# Mutations at the interface between an antibody Fv and a DUF2294 protein

## The starting design

The starting design is an antibody Fv modelled against a DUF2294 domain-containing protein from Bacillales, whose sequence here may represent a single domain. All structures and outcomes come from computation, and none has been measured.

Target sequence: MKQVKINLPNLTDFEASQCTDTTRAASSGGMSIVNSVNGKRLTLNAIILDSLSHPDSIQIAYTEGVIAIAKNLGDKHTDYKLSKSGKMSVIYNTALVKEIVERYELDYSERTSLTFPVLETDENDGEVIVFIQMKSRVPEVENE

Starting design: VH: QVQLQESGAELVRPGASVKLSCKASGYSITDFWMNWVKQRPGQGLEWIGNIDAKYDIINYNQKFKDKATLTVDKSSNTAYIQLSSPTSEDSAVYYCTRSGLMGFYWGQGTTLTVSA VL: DIQLTQSPALMSASPGEKVTMTCSASSSVSYMYWYQQKPRSSPKPWIYLTPLLHSGVPARFSGSGSGTSYSLTISSMEAEDAATYYCQQMDELPVTFGGGTKLELK

In silico complex, binder last:
């Protein structure tokens, strides 16, 4: 397996030594996407909710391999209302789940739920943004 | 709130080593790479190098490896760049930046003038 | 090293015009970053991870692209948008910047 040494950001230390560390502890979970015949939902764990100061709603934005989650990402973004479920919060939304599954080509052939870790948390003008790793970067390490 | 406060403008003679500072507040410098960038009028932006203060990793742009020395002082949350043997080519604005997935967050810049 | 070539180096636009500037990379990158710089000021974060806007950036701005071809678009030029725009990659070391596109109000 090729390894890529990423110099940005300080993603030091993780189990597989590709991510070196973050300003927050490595998530033992994060965001779960349930794609089952009995319901489709997006679930946020307590760590994400604490980071966002327990919002009533969130906005979601996509990049090639990372999802950004915040209370406010701008006027062009949909507000997704959160329902409490124990220490977690849930978005029940079939269209949202299908959108994410198709965009990231997620494989539910042998399971109904996939869980994605928090990659980084940062803030911009007092707005906290949580970044979820949906894809690893493609490794291109030959000379390292 | 994240802030990067750079040292004041410097006027130096050729050959007189100079050290510029960048004090971070609102976060720990061990949490993000600290970078230095040079900007001369009409020359655009050149990345000099970065430092990971948590693991003491330093990367230099090959162009600057014999010119610049990057250090940090974790106890004062401050990064430094030392420029050896300055010439008129080193006259520029020097920025410190911290980097993350949202890109570079920039200090206000320090103008270095190397008098002929 | 990944070289970034911005085009055009200089352009003018009237209020209300659509503006598009490009950033070409010498090899494939996953993400492009953009900064706005006005005279006597440090660069300001503008667009990150290719399409994402920094807080406070007007919605008329957008970023797009993949691989070696990226662009910044302003749907309708405003006077305050006159500035120099730099693209940046940090997929590989050394971190590199484009040469900039200076956008002037016509």
């Amino acid at each position: 397996m090729k390894q890529v040494k990423i110099n940005l950001p300080n993603l030091t230390d993780f189990e597989a030594s590709q991510c070196t560390d973050t300003t927050r502890a490595a998530s033992s979970g994060g965001m779960s996407i349930v794609n089952s015949v009995n319901g489709k939902r997006l679930t946020l764990n307590a760590i994400i909710l604490d980071s966002l100061s327990h919002p009533d709603s969130i906005q979601i934005a996509y990049t090639e391999g990372v999802i950004a989650i915040a209370k406010n990402l701008g006027d062009k973004h949909t507000d997704y209302k959160l329902s409490k479920s124990g220490k977690m919060s849930v978005i029940y939304n079939t269209a949202l789940v299908k959108e994410i599954v198709e965009r990231y080509e997620l494989d539910y052939s042998e399971r109904t739920s996939l869980t994605f870790p928090v990659l980084e948390t940062d803030e911009n003008d007092g707005e906290v943004i949580v970044f979820i790793q949906m894809k690893s970067r493609v490794p291109e390490v030959e000379n390292e | 709130q994240v802030q990067l406060q750079e040292s004041g403008a410097e006027l130096v003679r050729p050959g007189a080593s100079v050290k510029l500072s960048c004090k971070a507040s609102g976060y720990s410098i061990t949490d993000f790479w600290m970078n230095w960038v040079k900007q001369r009028p009409g020359q655009g932006l050149e990345w000099i190098g970065n430092i990971d203060a948590k693991y003491d990793i330093i990367n230099y742009n090959q162009k600057f490896k014999d010119k610049a020395t990057l250090t940090v002082d974790k106890s004062s949350n401050t990064a430094y760049i030392q420029l050896s043997s300055p010439t008129s080519e080193d006259s520029a604005v020097y920025y410190c930046t911290r980097s993350g997935l949202m890109g570079f967050y920039w200090g206000q810049g320090t103008t270095l003038t190397v008098s002929a | 090293d990944i070289q970034l070539t911005q085009s055009p180096a200089l352009m003018s636009a009237s209020p209300g015009e659509k503006v598009t500037m490009t950033c070409s990379a010498s090899s494939s990158v996953s993400y492009m970053y953009w900064y706005q710089q006005k005279p006597r000021s440090s660069p300001k974060p503008w667009i990150y991870l290719t399409p994402l806007l920094h807080s406070g950036v007007p919605a008329r701005f957008s970023g797009s692209g993949s691989g070696t071809s990226y662009s910044l678009t302003i749907s309708s030029m405003e006077a305050e948008d006159a500035a120099t725009y730099y693209c940046q990659q940090m997929d590989e070391l050394p971190v590199t910047f484009g040469g900039g596109t200076k956008l002037e109000l016509k």

Numbering is sequential along each chain. Binder residues are labelled VH or VL, and unlabelled residues belong to the target.

CDR-H3 lies against the target's strands, with VH L101 and VH M102 meeting F131 and nearby residues while VH R98 forms a salt bridge with D122. VL Y48 and VL L49 also reach F131. VL Y31 sits at the loop containing E64 and G65, and VH W33 rests against N7 and N10. Each variant is built on, and compared with, the working design, the best one found up to that point.

## VH Y55R

With VH Y55R in CDR-H2, predicted affinity is essentially unchanged. The tyrosine rests against T12, whereas the arginine only grazes N10 and D13 in a shifted pose. The lost contact appears to matter little, and the starting design is retained.

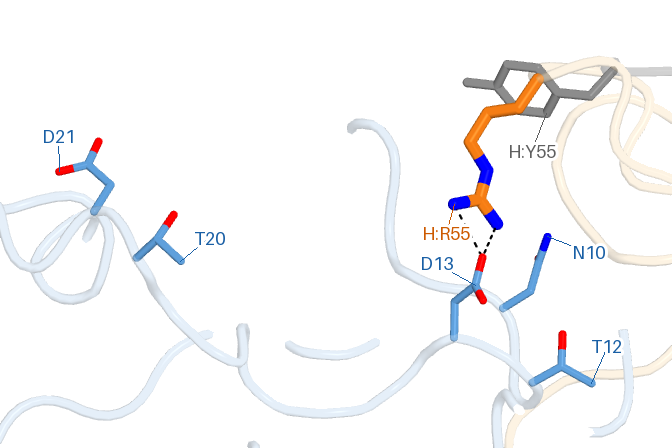
VH Y55R near N10, T12 and D13, with the old side chain in gray, the new in orange and target residues in blue. Throughout, dashed lines are the polar contacts of just the one model drawn; the text follows the consensus of the predictions, so the two can differ.

## VH Y55R and VH M102L

Combining VH Y55R with VH M102L in CDR-H3 is expected to enhance affinity. The Fv repositions, and the arginine merely brushes N10. The leucine keeps the methionine's contacts with D122, N124 and F131 but gives up I129.

Since the arginine alone is neutral, the gain probably comes from the leucine, on its own or through the pairing. A branched, less flexible hydrophobe may settle more readily beside F131. Both mutations enter the working design.

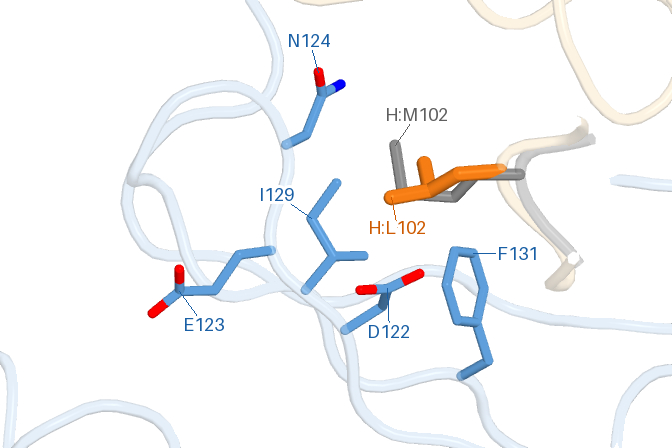
VH M102L beside D122, N124, I129 and F131.

## VH N50Q and VL L93G

The variant carrying VH N50Q in CDR-H2 and VL L93G in CDR-L3 ranks level with the working design. Both original residues lightly touch N7. The glutamine finds no lasting partner, and the glycine skims Q3 and L8. A salt bridge appears between VH R55 and D13 without net benefit, and neither mutation is kept.

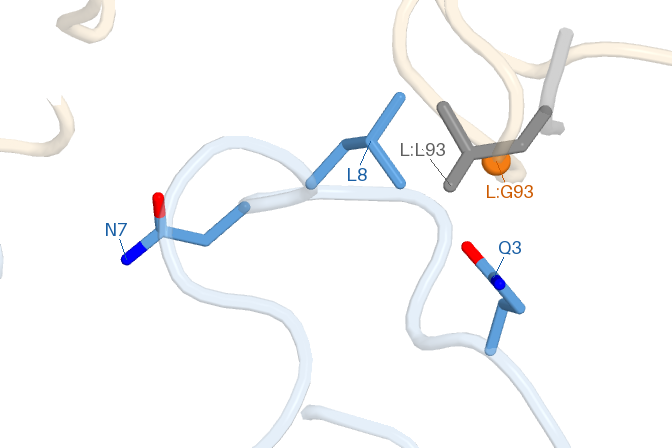
VL L93G near Q3, N7 and L8.

## VL Y31T

Predicted affinity is lower with VL Y31T in CDR-L1. The tyrosine lies against I6 and E64 and hydrogen-bonds to the G65 backbone, while threonine makes only a glancing contact with L8. As the pose changes, VL S30 picks up E64, but VH W33 loses P9 and VL L52 loses T63. Threonine keeps a hydroxyl yet probably lacks the reach and surface of the ring, and it is discarded.

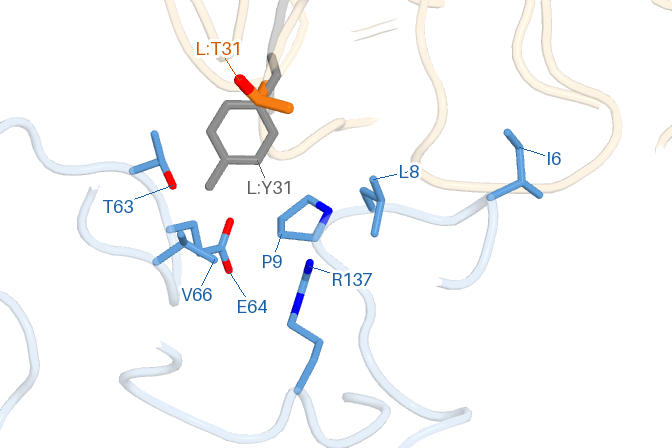
VL Y31T with I6, L8, T63 and E64.

## VH T30L

VH T30L in CDR-H1 leaves the ranking about where it was. A backbone hydrogen bond to N10 disappears, the leucine makes no persistent contact, and VH W33 leaves P9 as the Fv moves. These contacts seem dispensable here, but with nothing gained the threonine stays.

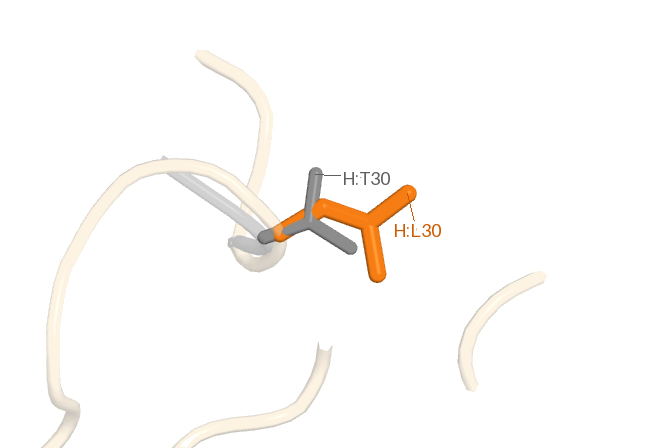
VH T30L, with the old binder laid onto the new pose and no target residue close enough to draw.

## VL Y48V and VL M90W

Together, the framework mutation VL Y48V and the CDR-L3 mutation VL M90W are expected to reduce affinity greatly. Beforehand, the tyrosine contacts F131 and the methionine brushes I6 and N7; afterwards, the Fv cannot be placed reliably. Either the loss of an aromatic partner for F131 or crowding by tryptophan could be responsible. The pair is dropped.

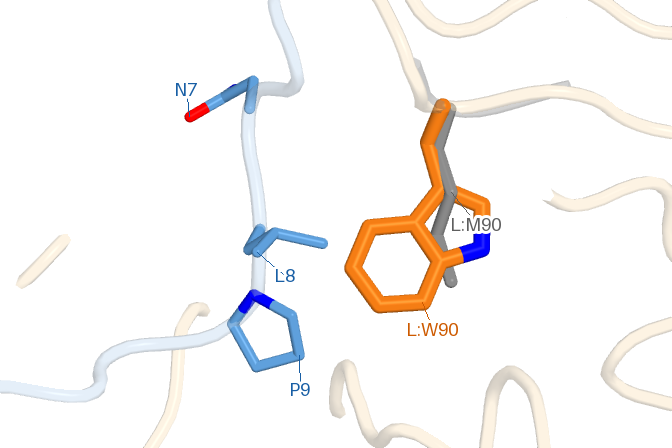
VL M90W near N7, L8 and P9, with the variant laid onto the earlier design's pose.

## VL Y31L and VL D91Q

Pairing VL Y31L with VL D91Q in CDR-L3 gives a variant that ranks lower. The leucine meets L11, abandoning the tyrosine's contacts with I6, E64 and G65. The faint contacts of VL position 91 slide from V4–N7 to P9–L11. Again the pose changes, with VL S30 gaining E64 and VL L52 losing T63.

The resemblance to VL Y31T suggests that losing the tyrosine is costly, although the glutamine may contribute. Neither is retained.

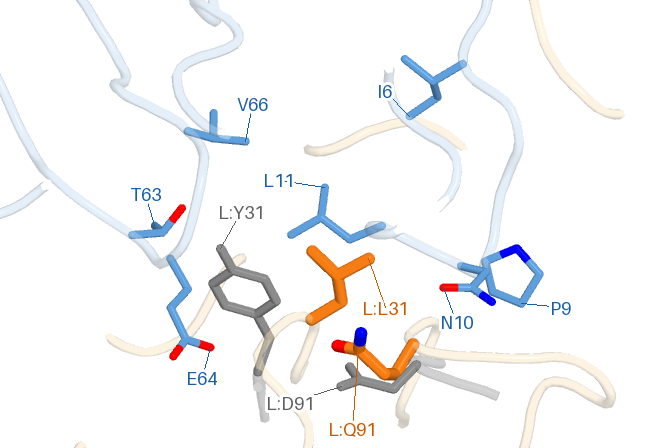
VL Y31L and VL D91Q with I6, P9, N10, L11 and E64.

## VH K54A and VH S99W

With VH K54A in CDR-H2 and VH S99W in CDR-H3, predicted affinity is far lower. The lysine only skims N10 and T12, and the serine has no regular target partner, yet the variant yields no dependable pose. The old contacts do not explain this. Tryptophan might distort CDR-H3, but the two effects cannot be separated, and both mutations are discarded.

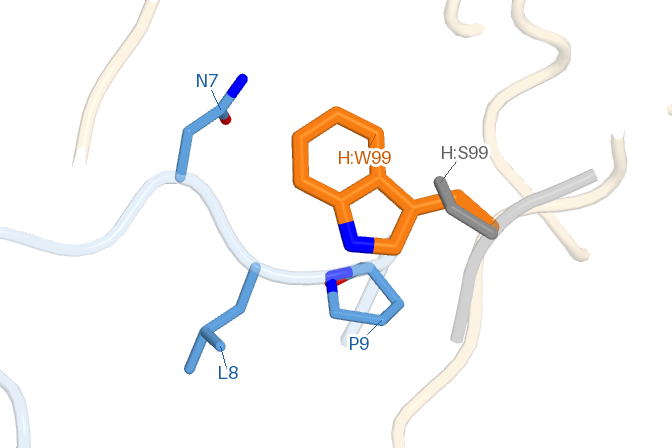
VH S99W near N7, L8 and P9, with the variant laid onto the earlier design's pose.

## VL L52W

VL L52W in CDR-L2 ranks far below the working design. Leucine contacts both A61 and T63, whereas tryptophan retains only A61. The Fv is displaced, separating VL Y31 from E64 and VH W33 from P9. The large ring may be hard to accommodate without disturbing other parts of the interface, and leucine is kept.

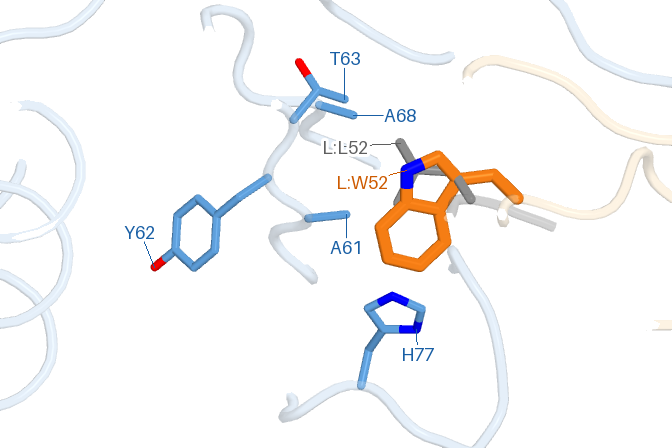
VL L52W beside A61, Y62 and T63.

## VL Y48I

The single mutation VL Y48I is expected to reduce affinity sharply. Tyrosine lies against F131, and with isoleucine no credible binding arrangement emerges. Hydrophobicity alone therefore seems insufficient: the ring may be needed to meet F131 or to support neighbouring binder loops. This also makes the valine a plausible cause of the earlier drop with VL Y48V and VL M90W. The tyrosine remains.

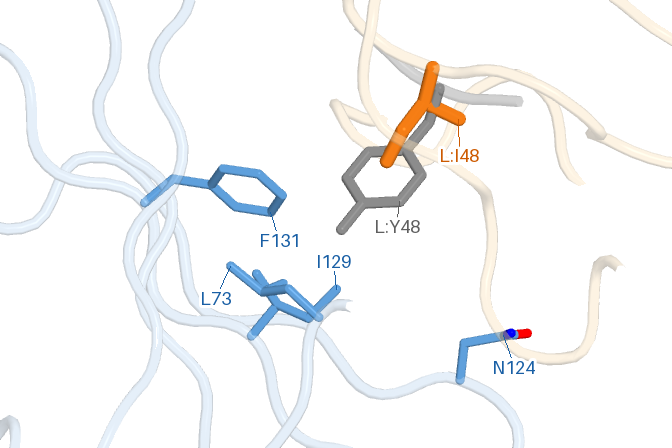
VL Y48I with L73, N124, I129 and F131.

## VL P51H

Predicted affinity is higher with VL P51H in CDR-L2. Proline just reaches Y62, whereas histidine hydrogen-bonds to its backbone. In the adjusted pose, VL Y31 also gains packing and a hydrogen bond with T63. Proline has no donor to offer, so a polar side chain probably suits this strand backbone better, and the added loop contacts may help. The mutation joins the working design.

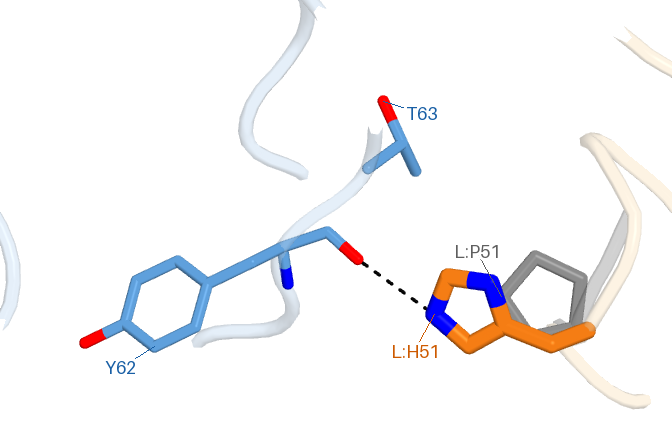
VL P51H beside Y62 and T63, with the old binder laid onto the new pose.

## VH G100R and VH L101I

The CDR-H3 pair VH G100R and VH L101I ranks lower. Where glycine scarcely meets E120, arginine lies along E120 and D122, forms a salt bridge with E120 and hydrogen-bonds to the T121 backbone. Isoleucine keeps E120 and F131 and adds L11, but loses L119 and the backbone hydrogen bond to E120.

The rearrangement brings VH L102 new contacts with D122 and E123 and takes VL Y31 to L8, while the salt bridge from VH R98 to D122 breaks. The new interactions apparently fail to compensate for those displaced. Neither mutation can be singled out, and neither is kept.

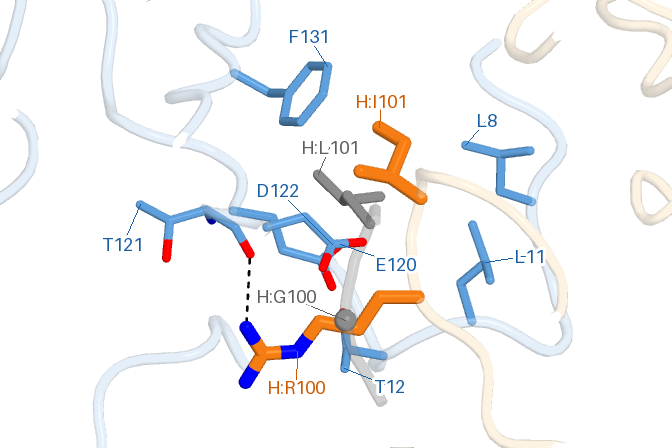
VH G100R and VH L101I with L11, E120, T121, D122 and F131.

## VL L52Y

VL L52Y gives a much lower predicted affinity. The leucine's contact with A61 is exchanged for a hydrogen bond to the Y62 backbone. However, the Fv moves, VL H51 loses its own bond to that backbone, and VL Y31 leaves E64. As with tryptophan, an aromatic ring seems too bulky here, and the mutation is discarded.

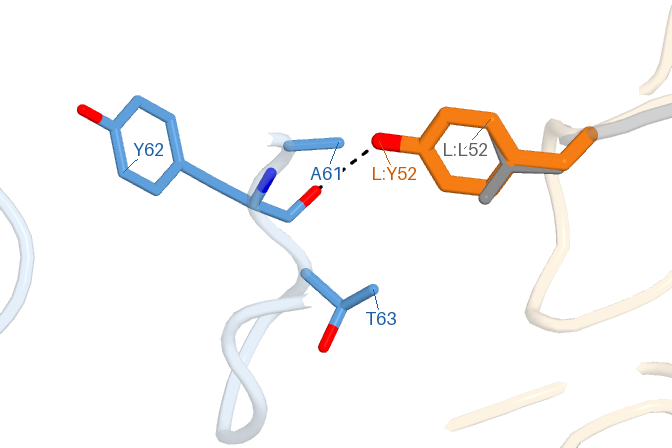
VL L52Y near A61, Y62 and T63, with the old binder laid onto the new pose.

## VL L49K and VL S55R

Introducing VL L49K and VL S55R into CDR-L2 is expected to reduce affinity severely. The leucine contacts T63 and F131, while the serine fits against N124 and D125 with a backbone hydrogen bond to N124. The variant has no trustworthy pose. A charge beside F131 could be unfavourable, as could a long side chain in the serine's place, so the cause is unresolved. Both are dropped.

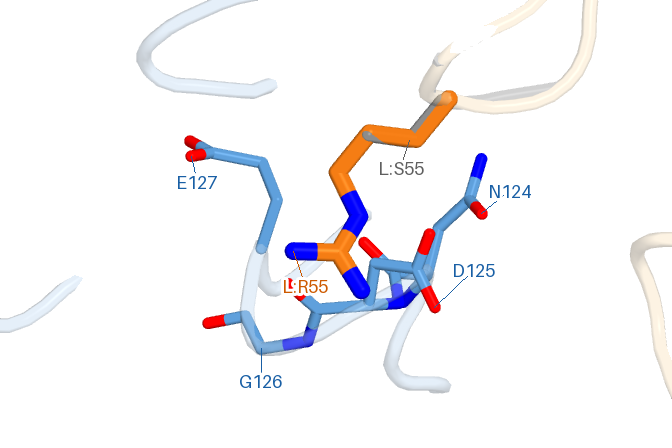
VL S55R near N124, D125 and E127, with the variant laid onto the earlier design's pose.

## VH L101N

VH L101N ranks much lower than the working design. In an altered pose, asparagine retains contact with E120 and F131 and the backbone bond to E120. It adds a further hydrogen bond to E120 and contact with I6, but loses L119. The extra bond probably cannot repay the cost of placing an amide on this greasy patch, and leucine stays. Both replacements tried here lose L119, suggesting that leucine's shape also matters.

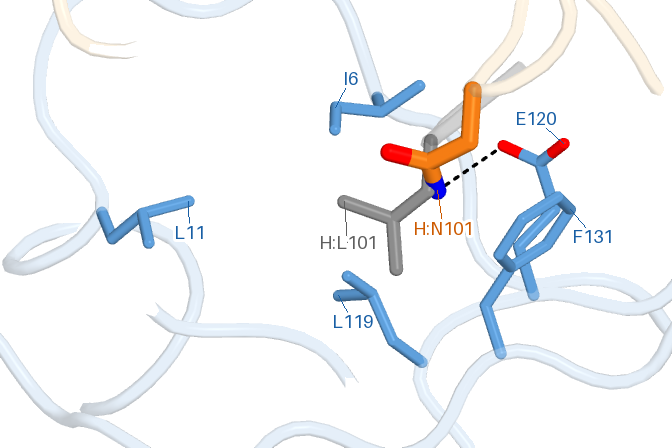
VH L101N with I6, L119, E120 and F131.

## VH F32R and VL S30L

VH F32R in CDR-H1 together with VL S30L in CDR-L1 is expected to enhance affinity. The phenylalanine's packing against E120 and D122 gives way to a hydrogen bond from arginine to the T121 backbone. Leucine rests against E64, which serine only brushes, and a change of pose lets VL Y31 hydrogen-bond to the V66 backbone.

Arginine plausibly suits the acidic strand, while leucine may offer more surface to the loop. Their separate contributions are unknown, and both are carried forward.

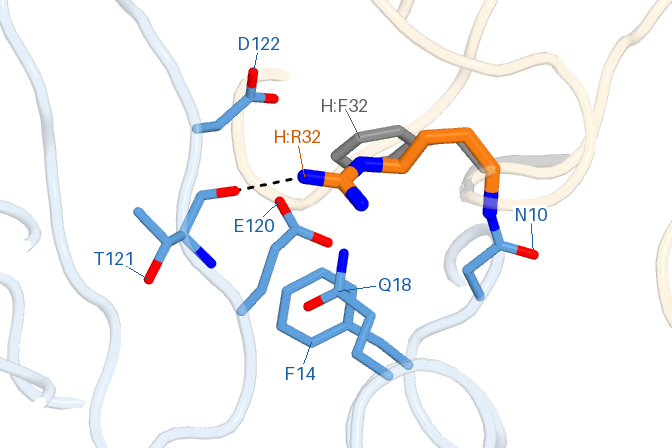
VH F32R near E120, T121 and D122, with the old binder laid onto the new pose.

## The final design and the target's preferences

The best design overall carries VH F32R, VH Y55R, VH M102L, VL S30L and VL P51H. It ranks far higher than the starting design, and its interface is predicted with confidence.

Final design: VH: QVQLQESGAELVRPGASVKLSCKASGYSITDRWMNWVKQRPGQGLEWIGNIDAKRDIINYNQKFKDKATLTVDKSSNTAYIQLSSPTSEDSAVYYCTRSGLLGFYWGQGTTLTVSA VL: DIQLTQSPALMSASPGEKVTMTCSASSSVLYMYWYQQKPRSSPKPWIYLTHLLHSGVPARFSGSGSGTSYSLTISSMEAEDAATYYCQQMDELPVTFGGGTKLELK

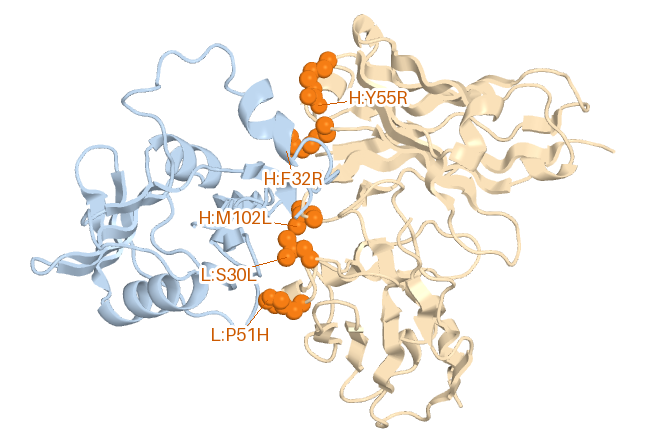
The whole final complex, with the target in pale blue, the binder in pale orange and side chains that differ from the start as orange spheres.

The predictions favour a hydrophobic cluster around F131, with tyrosine at VL 48 and leucines at VH 101, VH 102 and VL 49, although the last is changed only as part of a pair. Along A61–V66, they favour tyrosine at VL 31, histidine at VL 51 to bond with the Y62 backbone, and the modest bulk of leucine at VL 52.

The acidic E120–D122 stretch is met by VH R98 and VH R32, the latter supported only in combination with VL L30. VH R55 ends in a salt bridge with D13, though it brings no gain when introduced alone.

The predictions argue against aliphatic replacements for VL Y48, smaller residues at VL 31, aromatic rings at VL 52 and a polar amide at VH 101. They also discourage adding hydrogen bonds or salt bridges at the expense of established contacts, particularly those with L119 and the Y62–E64 segment.